The site on this Streptomyces IclR-ED domain-containing protein poses a mixed chemical problem: a binder must cover nonpolar side chains while accommodating the exposed backbone and charged residues around them.

The target sequence: MSLKRHVRTRVTVVRAGDTTTLVSLEGWYGGVLLAPVDTRIVVAAVGMSRHCLPDTQLWVMARHTARAAEDLDLRGWEPCSLPRAA

The starting design, a 91-residue minibinder: DKELEEFFKDMQKVFEKNLPDDELKELKKEFKTVFNKYKKAKKKGGNKKELERLERKLARIVREIQFESFDIIDKNGEGFLSLIKQFPEVQ

This is the structural model for those sequences.
Amino acid sequence: MSLKRHVRTRVTVVRAGDTTTLVSLEGWYGGVLLAPVDTRIVVAAVGMSRHCLPDTQLWVMARHTARAAEDLDLRGWEPCSLPRAA
Amino acid sequence: DKELEEFFKDMQKVFEKNLPDDELKELKKEFKTVFNKYKKAKKKGGNKKELERLERKLARIVREIQFESFDIIDKNGEGFLSLIKQFPEVQ
């Protein structure tokens, strides 16, 4: 709980729904397992509608050595060097 | 690892609660088969490559279930999101 370090992790959006967005985290199960994330958090981070989210990349601080998704403790979402789209 | 085993167990509970059995029967069966192999291999210990292989296979099966059930997951997002701690950047 208290000893897992957050690491800046590249994230790719795979699917984005009304409430749930599935993301792939680089280095976590080789990017295979998808983590469900609140869509509102991802939308706020990139400033794009959810219809534009698939295939976008973000940075997030993650405890990506965690084995369970609930232990990733994702925070600090930000877009990956991409210009802001309207 | 007990955390990973508990994670897959909890994922299975979420799928069973929210997903119809008849649509996902084959994937759930495959998950059960592989998970039993994983538990046996973990109990024996000593074969790290085999454990990693089984972990990746379990992750792949979960990913397939996530894809097949996405619309249901999206409607029930609050229950599924309880498996992830999220901290929005609000300030």

All structures and binding effects here are computed predictions, so experiments might tell a different story.

Problem: What does the replacement A59→S do in the binder's third helix?

Solution: The candidate is predicted to bind worse than the start and is dropped. Alanine rests against target Y29 and L33, whereas the serine version cannot be placed reliably. A hydroxyl probably suits this nonpolar patch poorly.

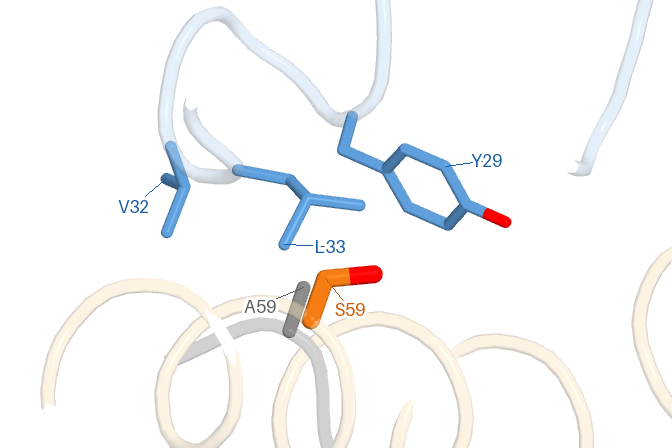
A59→S laid onto the earlier pose, with the old side chain gray, the new one orange and target Y29, V32 and L33 blue. In every panel, a dashed line is a polar contact in that particular model; some don't hold up in repeat predictions, and the text doesn't count them.

Problem: How does F87→S, in the binder's tail loop, fare?

Solution: It brings a predicted gain and becomes the best design so far. Phenylalanine lies against target D73 and R75; serine instead uses its backbone to hydrogen-bond with target W77 and the backbone of L74. Binder I84 and K85 also gain contacts, suggesting that a smaller residue lets the loop settle closer.

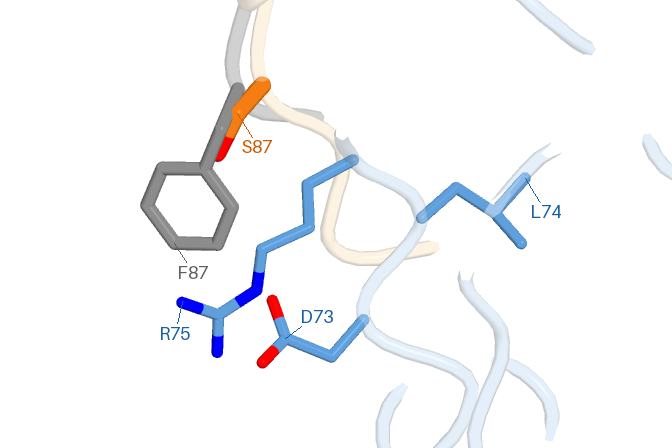
F87→S beside target D73, L74 and R75.

Problem: What follows from Q66→R in the third helix?

Solution: The predicted loss is large, so glutamine stays. Q66 touches target L34 and hydrogen-bonds to its backbone. Arginine leaves the binding arrangement uncertain, perhaps because it is too long for that close fit.

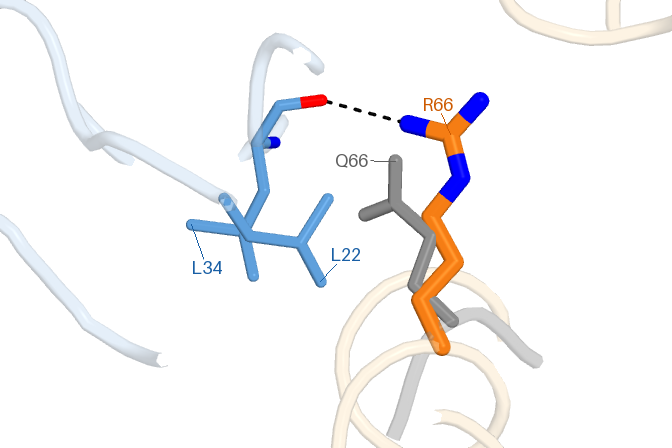
Q66→R near target L22 and L34.

Problem: Does P88→M in the tail change anything?

Solution: Predicted binding is about the same, and proline remains. Methionine extends proline's contact with target I41 to D38 and R40, but the tail loses backbone hydrogen bonds to target G76 and W77. These effects may cancel.

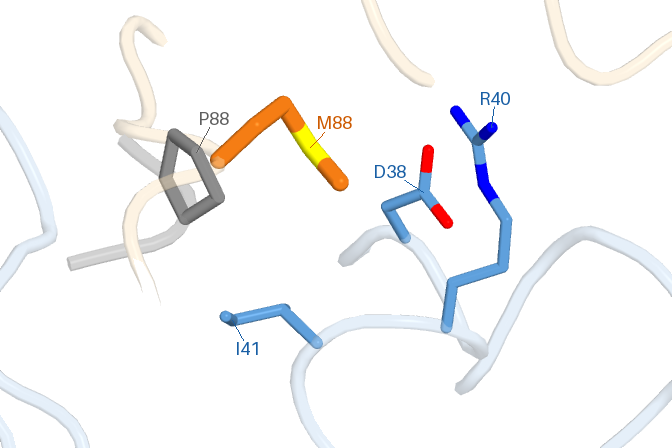
P88→M with target D38, R40 and I41.

Problem: What about K85→P, earlier in that loop?

Solution: This candidate is predicted to bind far worse and is discarded. Lysine contacts target D73 and pairs backbone to backbone with L74, while proline only grazes target A68. The binder shifts, losing salt bridges to target K4 and R67. Proline's rigid ring and missing amide hydrogen plausibly disrupt the pairing.

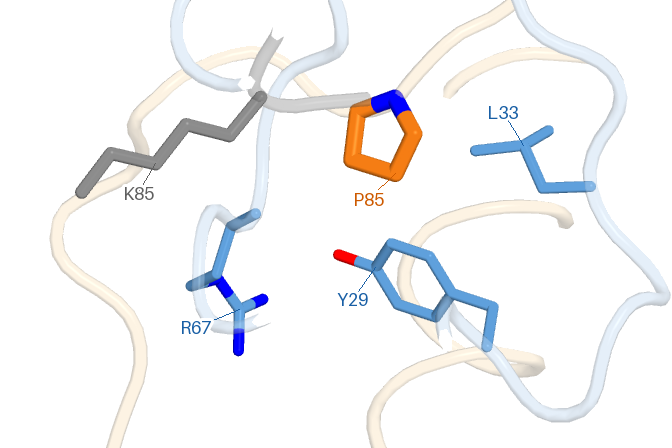
K85→P with the old binder laid onto the new pose, showing target Y29, L33 and R67.

Problem: How does the tail respond to I84→R?

Solution: A large predicted loss rules it out. Isoleucine nestles among target A35, P36, A69, L72 and L74, and no dependable pose emerges with arginine. Burying a charge among these nonpolar residues is probably costly.

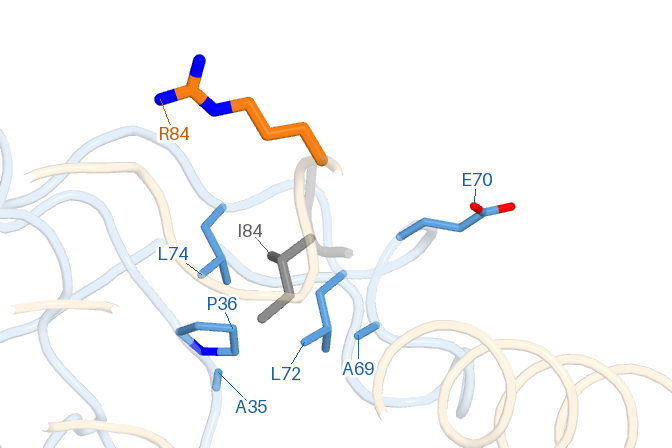
I84→R laid onto the earlier pose, among target A35, P36, A69, L72 and L74.

Problem: What happens with L4→V in the binder's first helix?

Solution: It is predicted to bind better and is carried forward with S87. Leucine touches target Y29 and R67; valine keeps only R67, while binder F8 now meets Y29. The shorter side chain may make room for that aromatic contact.

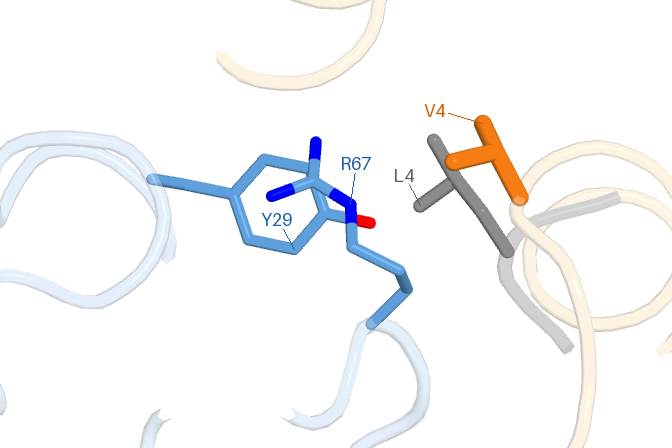
L4→V beside target Y29 and R67.

Problem: What does S87→M do in the tail?

Solution: The prediction hardly moves, so serine stays. In the best design so far, S87 now lacks a consistent contact, and methionine merely brushes target L74. A new salt bridge from binder D1 to target K4 brings no evident benefit.

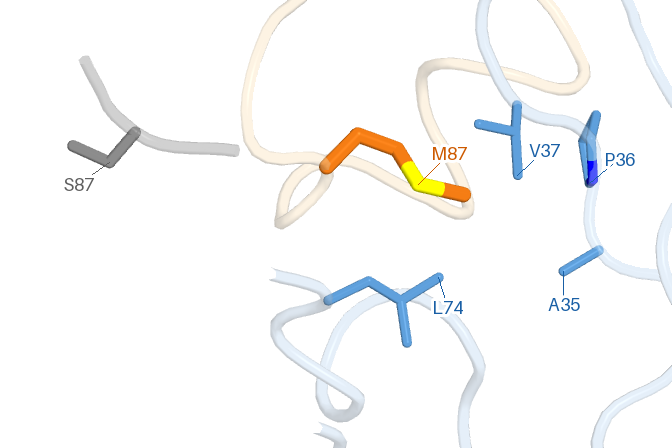
S87→M with the old binder laid onto the new pose, showing target A35, P36, V37 and L74.

Problem: And Q86→L, next door?

Solution: Predicted binding is essentially unchanged, and the replacement is not kept. Glutamine only skims target I41 and L74, and leucine finds no lasting partner, so little seems at stake in this pose.

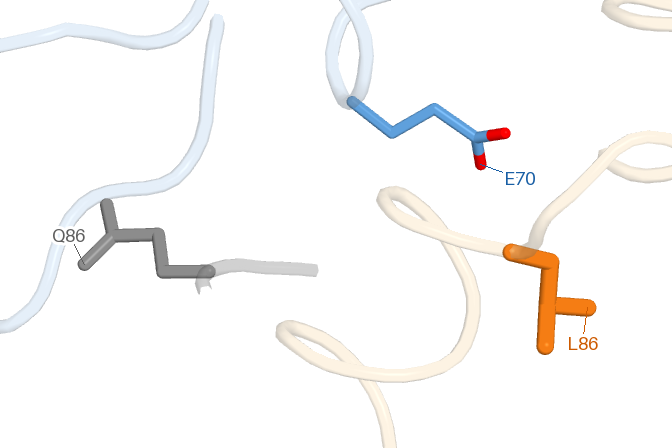
Q86→L with the old binder laid onto the new pose, showing target E70.

Problem: How does R63→Y in the binder's third helix compare?

Solution: The result is a predicted loss, so arginine remains. It lies against target V32 and L34 and hydrogen-bonds to the backbone of G31 and V32. Tyrosine retains only L34, and binder F67 loses contact with target V14 and L34. The ring probably cannot reproduce arginine's spread of hydrogen-bond donors.

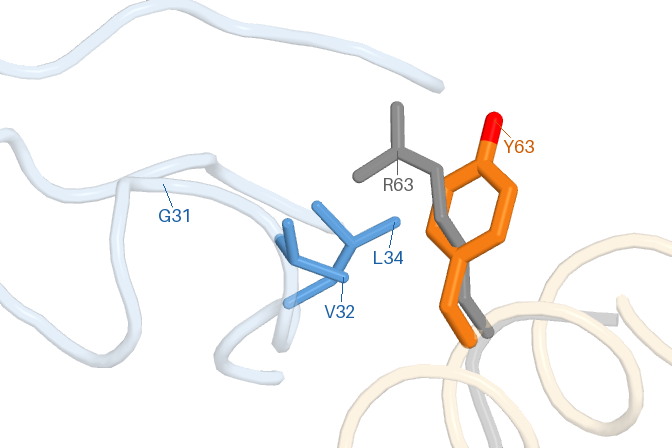
R63→Y near target G31, V32 and L34.

Problem: What comes of P88→Y in the tail?

Solution: The candidate is predicted to bind better, and Y88 joins V4 and S87. Proline has no stable contact at this stage, whereas tyrosine rests on target D38 and I41. Its broad ring may help anchor the tail. Methionine also reaches both, without benefit in an earlier design, so contact alone is an incomplete explanation.

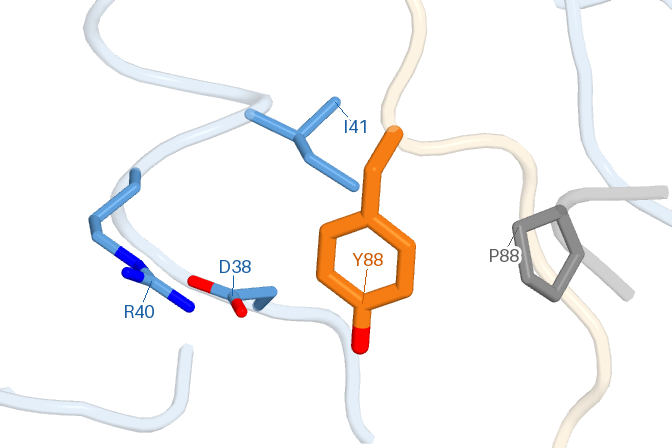
P88→Y with the old binder laid onto the new pose, showing target D38, R40 and I41.

Problem: With Y88 in place, what does S87→M do?

Solution: This time it is predicted to bind worse, and serine is retained. Both residues pair with the backbone of target L74 and touch R75, but with methionine, binder K85 and Q86 lose packing against target D73 and V37, respectively. Extra bulk may unsettle its neighbours once the tail lies this way.

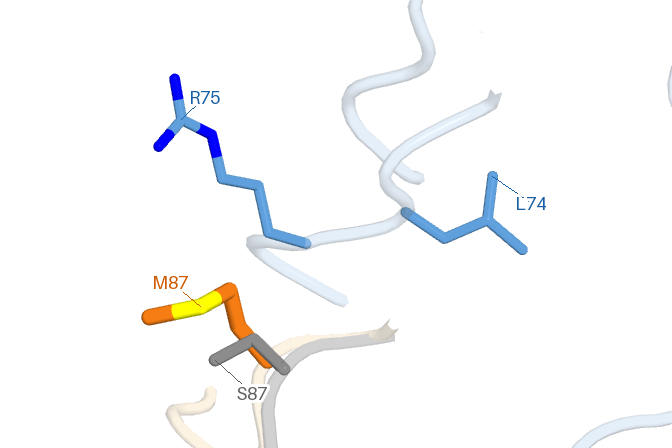
S87→M beside target L74 and R75.

Problem: How does K85→W fare in the same loop?

Solution: A predicted loss keeps lysine in place. K85 now touches target E70, forms a salt bridge with D73 and pairs with the backbone of L74. Tryptophan only glances off target A69 and E70. As with proline, losing the hold on D73 and L74 is a likely cause.

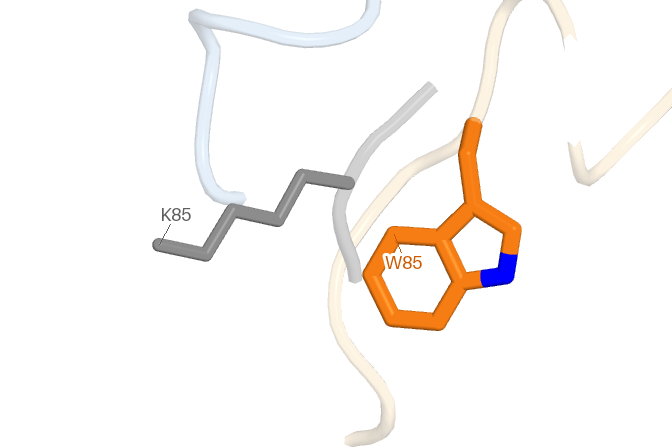
K85→W with the old binder laid onto the new pose and no target residue near enough to draw.

Problem: What is the effect of E68→I in the third helix?

Solution: No appreciable change is predicted, and glutamate stays. Neither side chain engages the target consistently, which probably explains why removing the charge matters little.

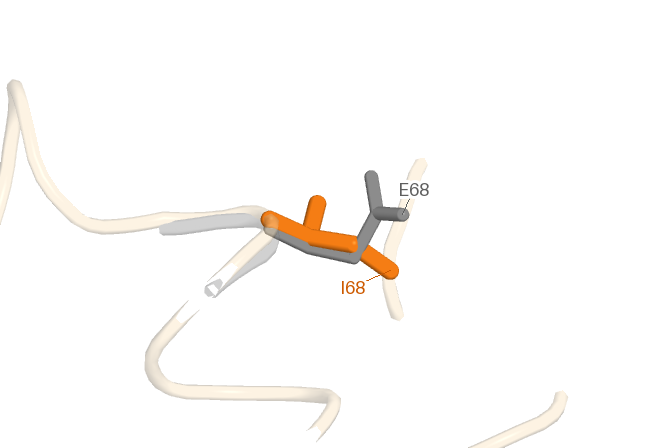
E68→I, with no target residue close enough to show.

Problem: What about R63→M on that binder helix?

Solution: It is predicted to bind far worse and is set aside. Methionine preserves the contacts with target V32 and L34 but loses the hydrogen bonds to the G31 and V32 backbone. Binder D1 also loses its salt bridge to the target's own R63. Together with the tyrosine result, this suggests that nonpolar contact cannot replace arginine's hydrogen bonds.

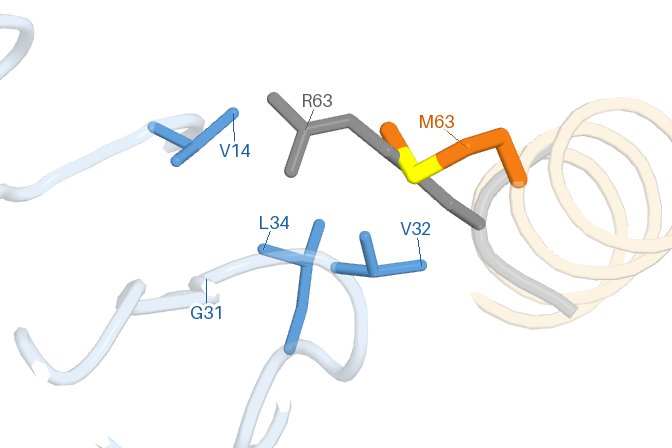
R63→M with target V14, G31, V32 and L34.

Problem: What does L83→F do in the fourth helix?

Solution: It gives a predicted loss, so leucine stays. Both residues make the same backbone hydrogen bond with target E70, leaving the result unexplained locally. The larger ring may disturb the tail, where binder Q86 loses a hydrogen bond to the backbone of target D38.

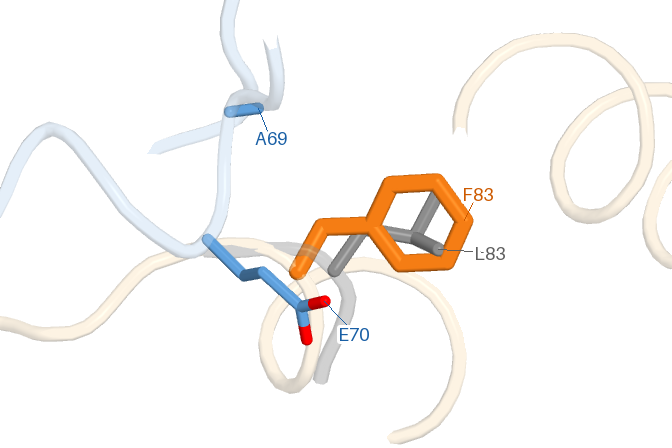
L83→F beside target A69 and E70.

The best design overall combines L4→V, F87→S and P88→Y. It is predicted to bind far better than the start, with a confidently modelled interface.

Its sequence: DKEVEEFFKDMQKVFEKNLPDDELKELKKEFKTVFNKYKKAKKKGGNKKELERLERKLARIVREIQFESFDIIDKNGEGFLSLIKQSYEVQ

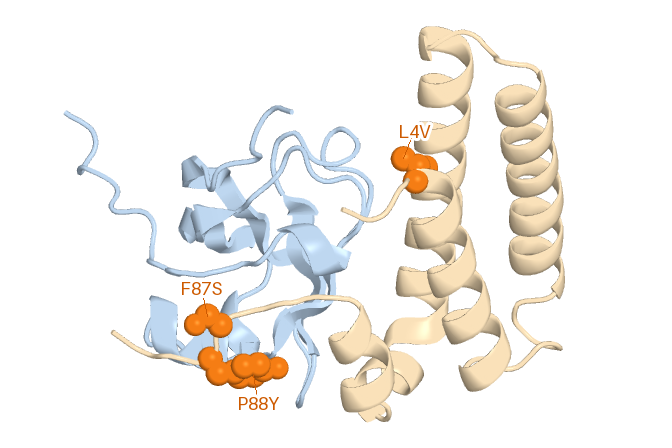
The whole final complex, with the target pale blue, the binder pale orange and the replaced side chains as orange spheres.

The predictions favor a binder that combines nonpolar contact with hydrogen bonds to the target's backbone. On the third helix, that means small, nonpolar A59, with R63 and Q66 as donors to target G31, V32 and L34. Binder F7, F67, F70 and D74 also make extensive contacts, though no replacement tests them. On the first helix, compact valine is preferred to leucine at position 4.

Toward the tail, the predictions favor leucine at 83, nonpolar isoleucine at 84, lysine at 85 beside target D73, small serine at 87 and tyrosine at 88 against target D38 and I41. They disfavor a hydroxyl at 59, tyrosine or methionine at 63, arginine at 66 or 84, proline at 85, and extra bulk at 83, 85 or 87.